Reshaping a minibinder against a 2'-5' RNA ligase

A histidine on one strand of the target, a 2'-5' RNA ligase from Bacteroidota, reached toward the first helix of a 67-residue minibinder. Structures and binding effects here were computed, not measured, and may be mistaken.

Target: MTDVRQMLFMNLISLPDESNAHIMRFKRACAKHIGQFPSINSRAHISFPPLVFDENTSAASFSYDDYYRVIESILSNVPAISLKLSGFEYLQHGDQYRTICAALELDPVIMRWFSFFEKIFPSKQKLRPHITIARKIPTASFNILWPHFQRINFEDRFTVRNITVLHKPSYQAGPYQLYKDISLRKGN

Starting binder: MSYYNNSEDLDDEFQYWADLYKKSGGKKSKSGNGDYYVIDGEEFVKIVKDALEFLRIHYPEEYKELL

The predicted pose of the binder on its target:
Amino acid sequence: MTDVRQMLFMNLISLPDESNAHIMRFKRACAKHIGQFPSINSRAHISFPPLVFDENTSAASFSYDDYYRVIESILSNVPAISLKLSGFEYLQHGDQYRTICAALELDPVIMRWFSFFEKIFPSKQKLRPHITIARKIPTASFNILWPHFQRINFEDRFTVRNITVLHKPSYQAGPYQLYKDISLRKGN
Amino acid sequence: MSYYNNSEDLDDEFQYWADLYKKSGGKKSKSGNGDYYVIDGEEFVKIVKDALEFLRIHYPEEYKELL
């Protein structure tokens, strides 16, 4: 009997090469102090909520290709924006774990821009945009790392011109593959 | 162009979202079940309507140029 197959979609802002290099350097510095952790190898990004679609329903009234085609058309009308990074922040996961992030400066214009994506990438949680450096590390590891991050004067800025969509079948091990790179409205 | 080539981190991240959805009660929603969202036709229509209304309100010049 064949199980229902699903396609998994990750919806991301990928940081451009120069900004990514800064974040990857911080990840490598973390690894020198605490060893391996889950986020060490991923390219720097901001995540929107993921989506799941059924892959093989012959009776489906629409497909993920239809969804993303319409979303691509809508996003072509959403302006590209500049995001500023300033210092670091952390997220708490109970008492046992912390996540270290590069901090985004969120003003009302930027917050409104992100609120649009809550419409197209639905979630029961309010979107909290962040750029992960060290995901879900033990609190003991966080206590080693955090004083170092508190002393770093980090600033960066980049323009978001596209949304990166990665996908893979739910039944397949291995990396996500590029599905679509959706352009936002060009400036000027 | 920036692409991800390491699924280990993304699998962990996807599981994080799945755990958040489970914490929200695990019941089905218009956008999916308790572990993750599965988009259906009614939700697709609502998503498009809400997105266009958002553009109309907050990005009126861009909205006027929709094809």
């Amino acid at each position: 009997m064949t199980d229902v197959r699903q396609m998994l979609f990750m919806n991301l802002i990928s940081l451009p090469d120069e900004s990514n290099a800064h974040i990857m350097r911080f990840k490598r510095a973390c690894a020198k102090h605490i060893g391996q952790f889950p986020s060490i190898n991923s390219r720097a990004h901001i995540s929107f909520p993921p989506l799941v679609f059924d892959e093989n329903t012959s009776a489906a009234s629409f497909s993920y290709d239809d969804y993303y085609r319409v979303i691509e058309s809508i996003l072509s009308n959403v302006p590209a924006i500049s995001l500023k990074l300033s210092g670091f922040e952390y997220l708490q996961h109970g008492d046992q774990y912390r996540t270290i992030c590069a901090a985004l400066e969120l003003d009302p214009v930027i917050m409104r821009w992100f609120s649009f994506f809550e419409k197209i990438f639905p979630s029961k949680q309010k979107l909290r945009p962040h750029i992960t450096i060290a995901r879900k590390i033990p609190t003991a590891s966080f206590n080693i790392l955090w004083p170092h991050f508190q002393r770093i004067n980090f600033e960066d800025r980049f323009t978001v011109r596209n949304i990166t969509v990665l996908h893979k079948p739910s039944y397949q091990a291995g990396p996500y593959q590029l599905y679509k790179d959706i352009s936002l409205r060009k400036g000027n | 162009m920036s692409y991800y080539n390491n699924s280990e981190d993304l699998d962990d991240e996807f599981q994080y979202w799945a755990d958040l959805y489970k914490k929200s009660g695990g019941k089905k929603s218009k956008s999916g079940n308790g572990d993750y969202y599965v988009i259906d036709g009614e939700e697709f229509v609502k998503i498009v309507k809400d997105a266009l209304e958002f553009l109309r309100i907050h990005y009126p010049e861009e909205y006027k140029e929709l094809l």

Each mutant was built on and compared with the reference, the best design so far. Changed residues belong to the binder, and the partners they touched to the target.

The first mutant put phenylalanine in place of both Tyr4, which hydrogen-bonded to His45 and the Arg43 backbone, and Tyr21, which lay against Ser123. It was predicted to bind about equally well. Phe4 kept only Arg43 and Phe21 still met Ser123, so both hydroxyls seemed dispensable.

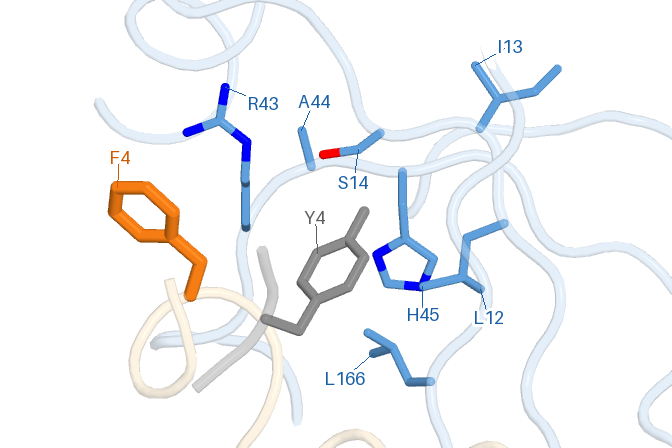
Phenylalanine in place of Tyr4 near Arg43 and His45, with the old side chain gray, the new orange and target residues blue. These views use one predicted model apiece and draw its polar contacts as dashes; the text counts only contacts that most of the models share.

Next came threonine in place of Glu62, which rested on Asn77 and Arg185 from the third helix. Predicted binding matched the reference. Threonine kept both partners and hydrogen-bonded to the Asn77 backbone, suggesting that charge was unnecessary here.

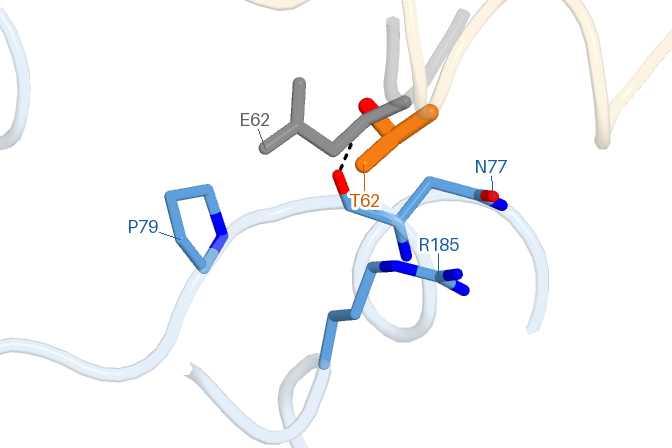
Threonine in place of Glu62, with the target's Asn77 and Arg185.

Isoleucine in place of Leu10, a first-helix residue against Tyr176, came with glutamate in place of Asp40, which grazed Phe62. Computed binding was reduced. The complex could not be modelled reliably, leaving the cause unknown.

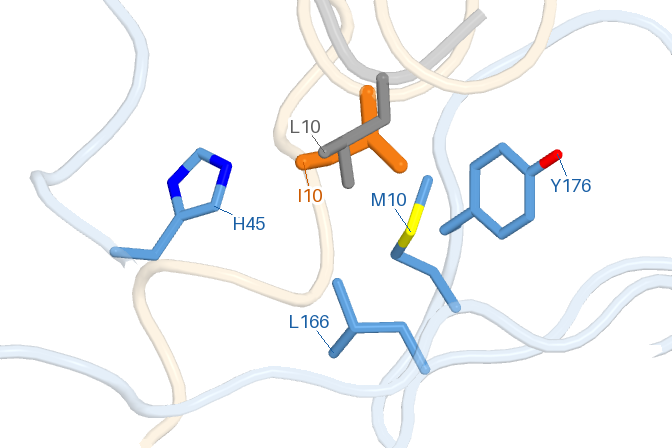
Isoleucine in place of Leu10, with the target's Met10 and Tyr176.

Glutamate in place of Tyr21 removed the first-helix ring beside Ser123. In predicted binding, this made the binder superior to the reference. Glu21 hydrogen-bonded to Ser123 and the Lys124 backbone; a carboxylate apparently suited this polar loop better than either ring. The mutant became the reference.

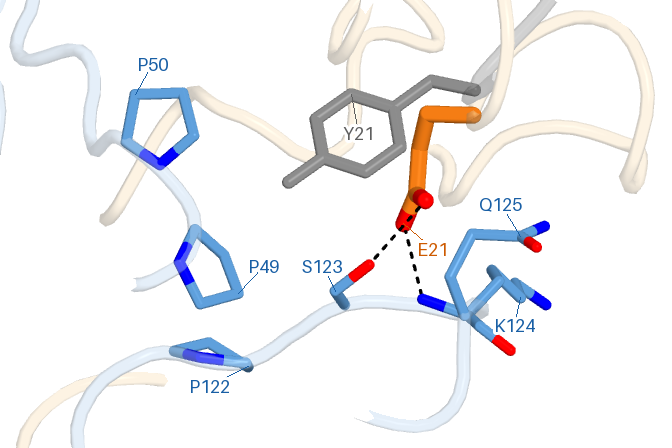
Glutamate in place of Tyr21, with the target's Ser123 and Lys124.

In the opening loop, serine went in place of Tyr3, then against Ser14 and Arg43, and methionine in place of Tyr4, against Leu166. No net effect was predicted. Ser3 bonded to Arg43 through its backbone and Met4 made only glancing contacts, so these rings probably contributed little.

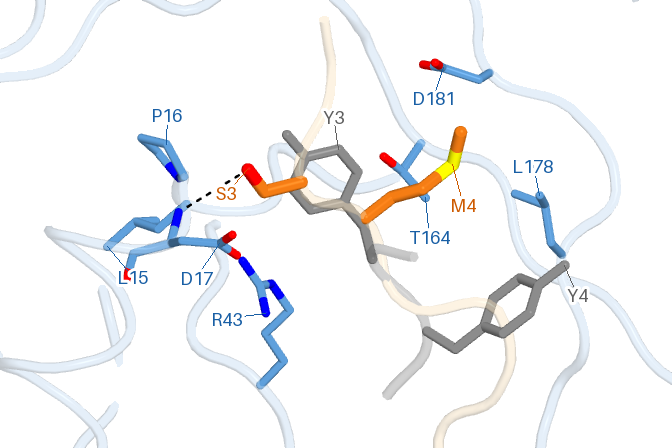
Serine and methionine in place of Tyr3 and Tyr4, near the target's Arg43 and Leu178.

The central loop received valine in place of Gly34, which had no lasting partner, and glutamine in place of Val38, which brushed Gln6, Val52 and Asp54. This mutant was predicted to bind better. Val34 covered Gln6, Leu8 and Val52, while Gln38 hydrogen-bonded to Gln6 and Asp54. Either the nonpolar cover or the polar pairing could explain the gain, and both changes were kept.

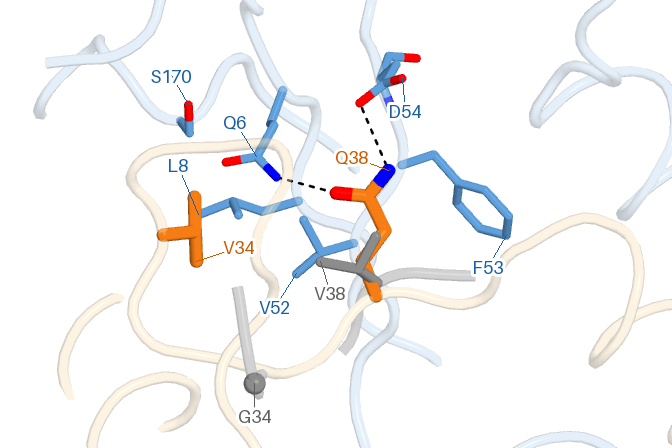
Valine and glutamine in place of Gly34 and Val38, with the target's Gln6, Val52 and Asp54.

Alanine in place of Ile39 shortened a loop side chain nestled among Leu51, Tyr67 and Pro122. Predicted binding was far looser. Alanine hardly reached the target, and neighbouring contacts lapsed too. Isoleucine had probably anchored the loop by filling this hydrophobic hollow.

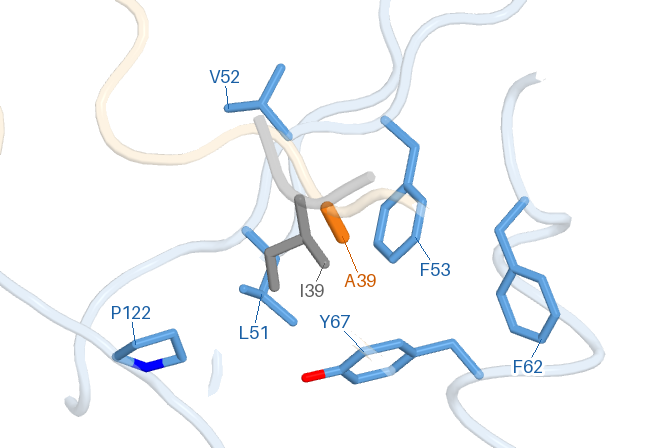
Alanine in place of Ile39, with the target's Leu51, Tyr67 and Pro122.

Isoleucine was tried in place of Glu8, a first-helix residue hydrogen-bonded to the backbones of Arg43 and Tyr176. Modelled binding was maintained. Ile8 found no regular partner, which suggested that those bonds were worth little.

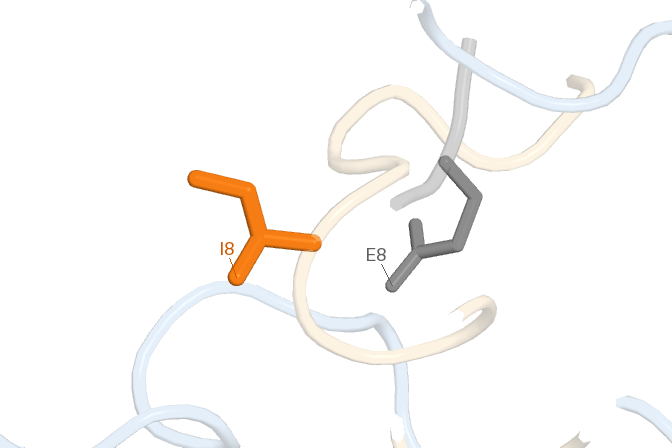
Isoleucine in place of Glu8, with no target residue close enough to draw.

Asparagine in place of Glu21 altered the side chain bonded to Ser123 and Lys124. The binder was predicted to be inferior to the reference. Shorter and neutral, asparagine only skimmed both residues. Polarity alone seemed insufficient; reach, charge or both probably mattered.

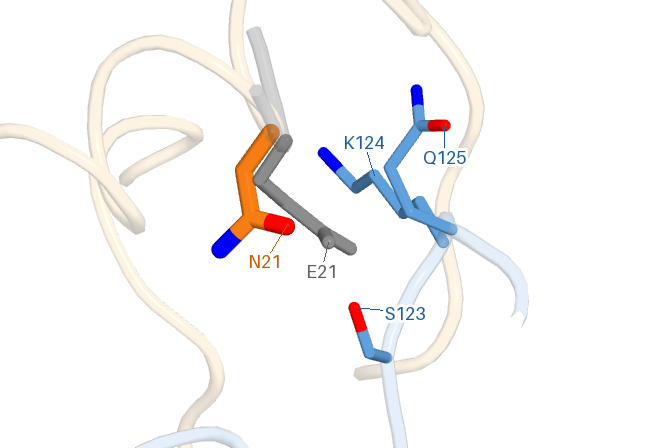
Asparagine in place of Glu21, with the target's Ser123 and Lys124.

Tyrosine in place of Phe14 added a hydroxyl to a first-helix ring surrounded by Leu8, Met10, Pro50 and Val52. Impaired binding was predicted. Tyr14 lost Val52, perhaps because a hydroxyl is costly to bury among nonpolar groups.

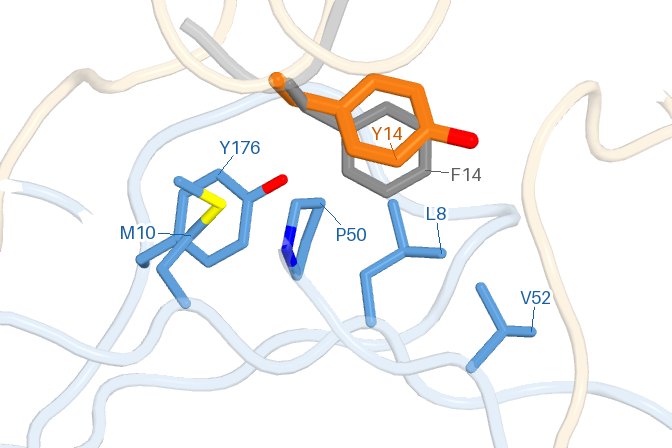
Tyrosine in place of Phe14, with the target's Leu8, Met10, Pro50 and Val52.

Glutamine in place of Ser7, which touched Pro175, accompanied threonine in place of Glu8, the partner of Arg43 and Tyr176. This mutant was computed to bind about as well as the reference. Gln7 grazed Pro175 and Thr8 had no consistent contact, so the start of this helix again looked tolerant.

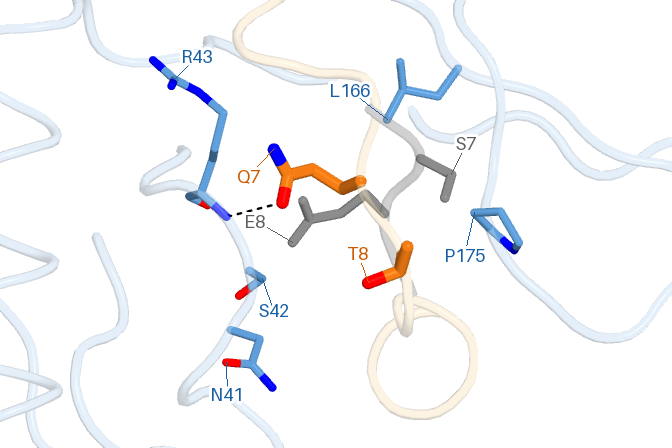
Glutamine and threonine in place of Ser7 and Glu8, near the target's Arg43 and Pro175.

Glutamate went in place of Asp12, which touched Pro38 and formed a salt bridge with Arg135, and phenylalanine in place of Tyr37, a loop residue against Pro122. Tighter binding was predicted. Phe37 settled on Pro50 and Leu51, pairing its backbone with Val52. Glu12 gave up the salt bridge, while the binder's Asp9 gained one with Arg135. A better-seated ring may have helped, though neither change was tested alone. Both joined the reference.

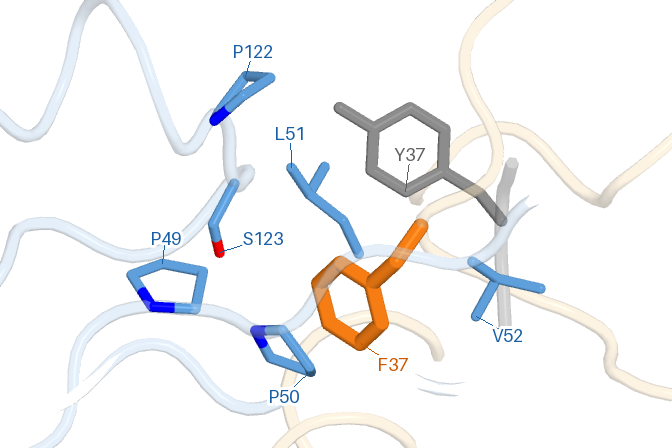
Phenylalanine in place of Tyr37, with the target's Pro50, Leu51 and Val52.

Aspartate in place of Gln15, which lacked a stable partner, was combined with tyrosine in place of Trp17, which spanned Ser47 through Pro50 from the first helix. Modelled binding was much reduced. Tyr17 moved to Leu127 and His130, and Asp15 just reached Arg135. Losing the broad indole over the prolines was a plausible cause, although aspartate may have contributed.

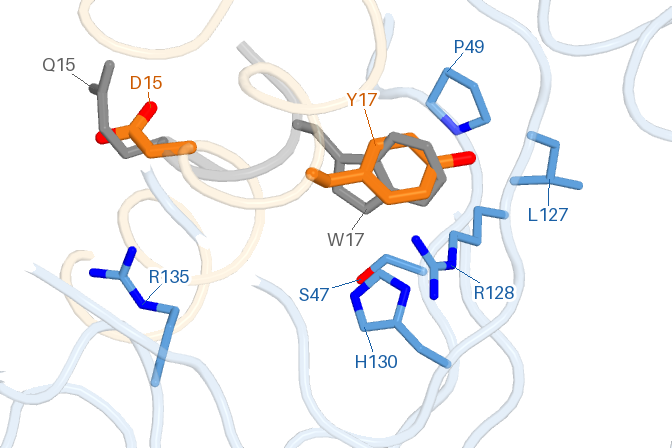
Aspartate and tyrosine in place of Gln15 and Trp17, near the target's Pro49, His130 and Arg135.

Tyrosine in place of Asp9, bonded to Ser42 and Arg135, came with isoleucine in place of Ala51, which faced Ile74 and Phe116 from the second helix. The pair left the binder inferior in computed binding. Tyr9 lost both bonds. Ile51 added Lys119 and Ile120, but nearby binder residues lost contacts, hinting at crowding. Either change could have been responsible.

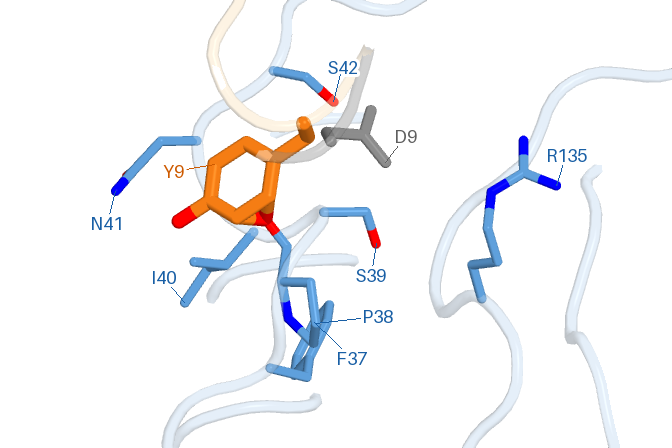
Tyrosine in place of Asp9, with the target's Ser42 and Arg135.

Tryptophan went in place of Glu13, bonded to His45, Ser47 and Arg135, and serine in place of Tyr16, which brushed Leu91 and His93. A large impairment was predicted. The binder shifted, Trp13 lying along Ser47 through Pro50 and Ser16 grazing His130. Disruption of the glutamate's polar network was the likelier cause, though it was not isolated.

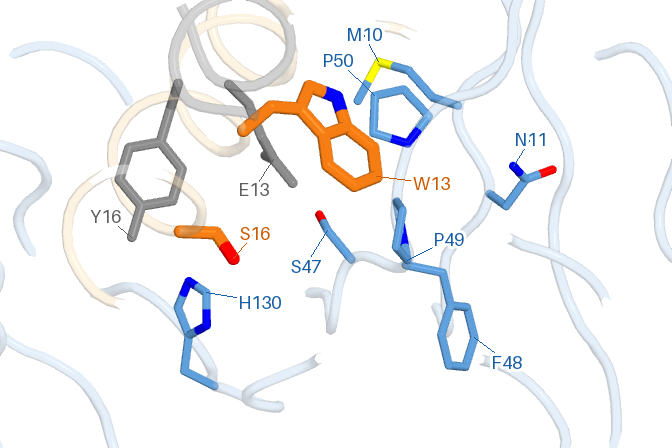
Tryptophan and serine in place of Glu13 and Tyr16, near the target's Ser47, Pro50 and His130.

Tyrosine in place of Gln38, bonded to Gln6 and Asp54, accompanied alanine in place of Phe44, a second-helix ring against Phe62, Tyr67 and Val70. The mutant was predicted to bind about equally well. Tyr38 retained the Asp54 bond and added Phe53, while Ala44 lost Val70. Both changes may have been mild, or they may have cancelled.

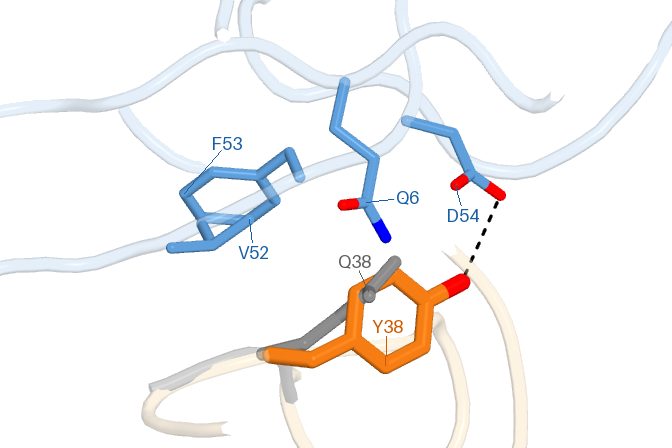
Tyrosine in place of Gln38, with the target's Phe53 and Asp54.

Serine in place of Tyr4, now touching Ser14, Arg43 and Leu166, was paired with tyrosine in place of Asp9, the partner of Ser42 and Arg135. Predicted binding stayed level with the reference. Ser4 lost contact, while Tyr9 found Gly174 and Pro175. Asp9 thus seemed replaceable, which cast suspicion on Ile51 in the earlier pairing without proving it harmful.

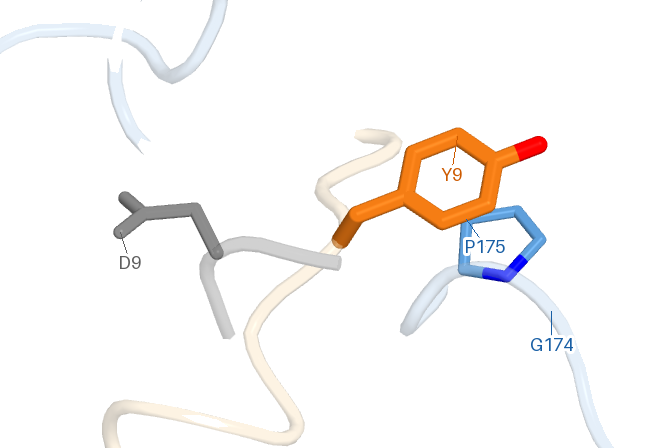
Tyrosine in place of Asp9, with the target's Gly174 and Pro175.

The best design carried Glu12, Glu21, Val34, Phe37 and Gln38. It had a confidently modelled interface and was predicted to bind far better than the starting binder.

Final binder: MSYYNNSEDLDEEFQYWADLEKKSGGKKSKSGNVDYFQIDGEEFVKIVKDALEFLRIHYPEEYKELL

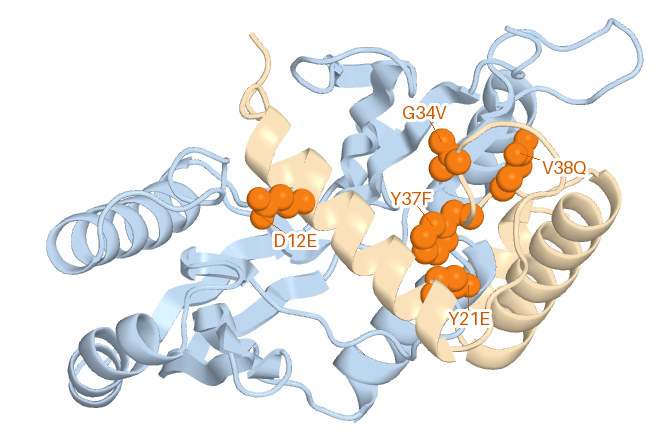
The final complex, with the target pale blue, the binder pale orange and changed side chains as orange spheres.

The predictions favored a hydrophobic centre with well-placed polar partners around it. Single changes gave the clearest evidence: isoleucine at binder position 39 in the hollow by the target's Tyr67, phenylalanine at 14 against Leu8, Met10, Pro50 and Val52, and glutamate at 21 beside Ser123 and Lys124. Paired changes also supported tryptophan at 17 over the target's prolines, glutamate at 13 facing His45, Ser47 and Arg135, nonpolar residues at 34 and 37, and a side chain at 38 able to hydrogen-bond to Asp54. Positions 3, 4, 7, 8 and 62 tolerated the alternatives tried. The predictions weighed against shrinking position 39, adding a hydroxyl at 14 or shortening 21 to asparagine and, less certainly, against a smaller ring at 17 or bulk at 13 and 51.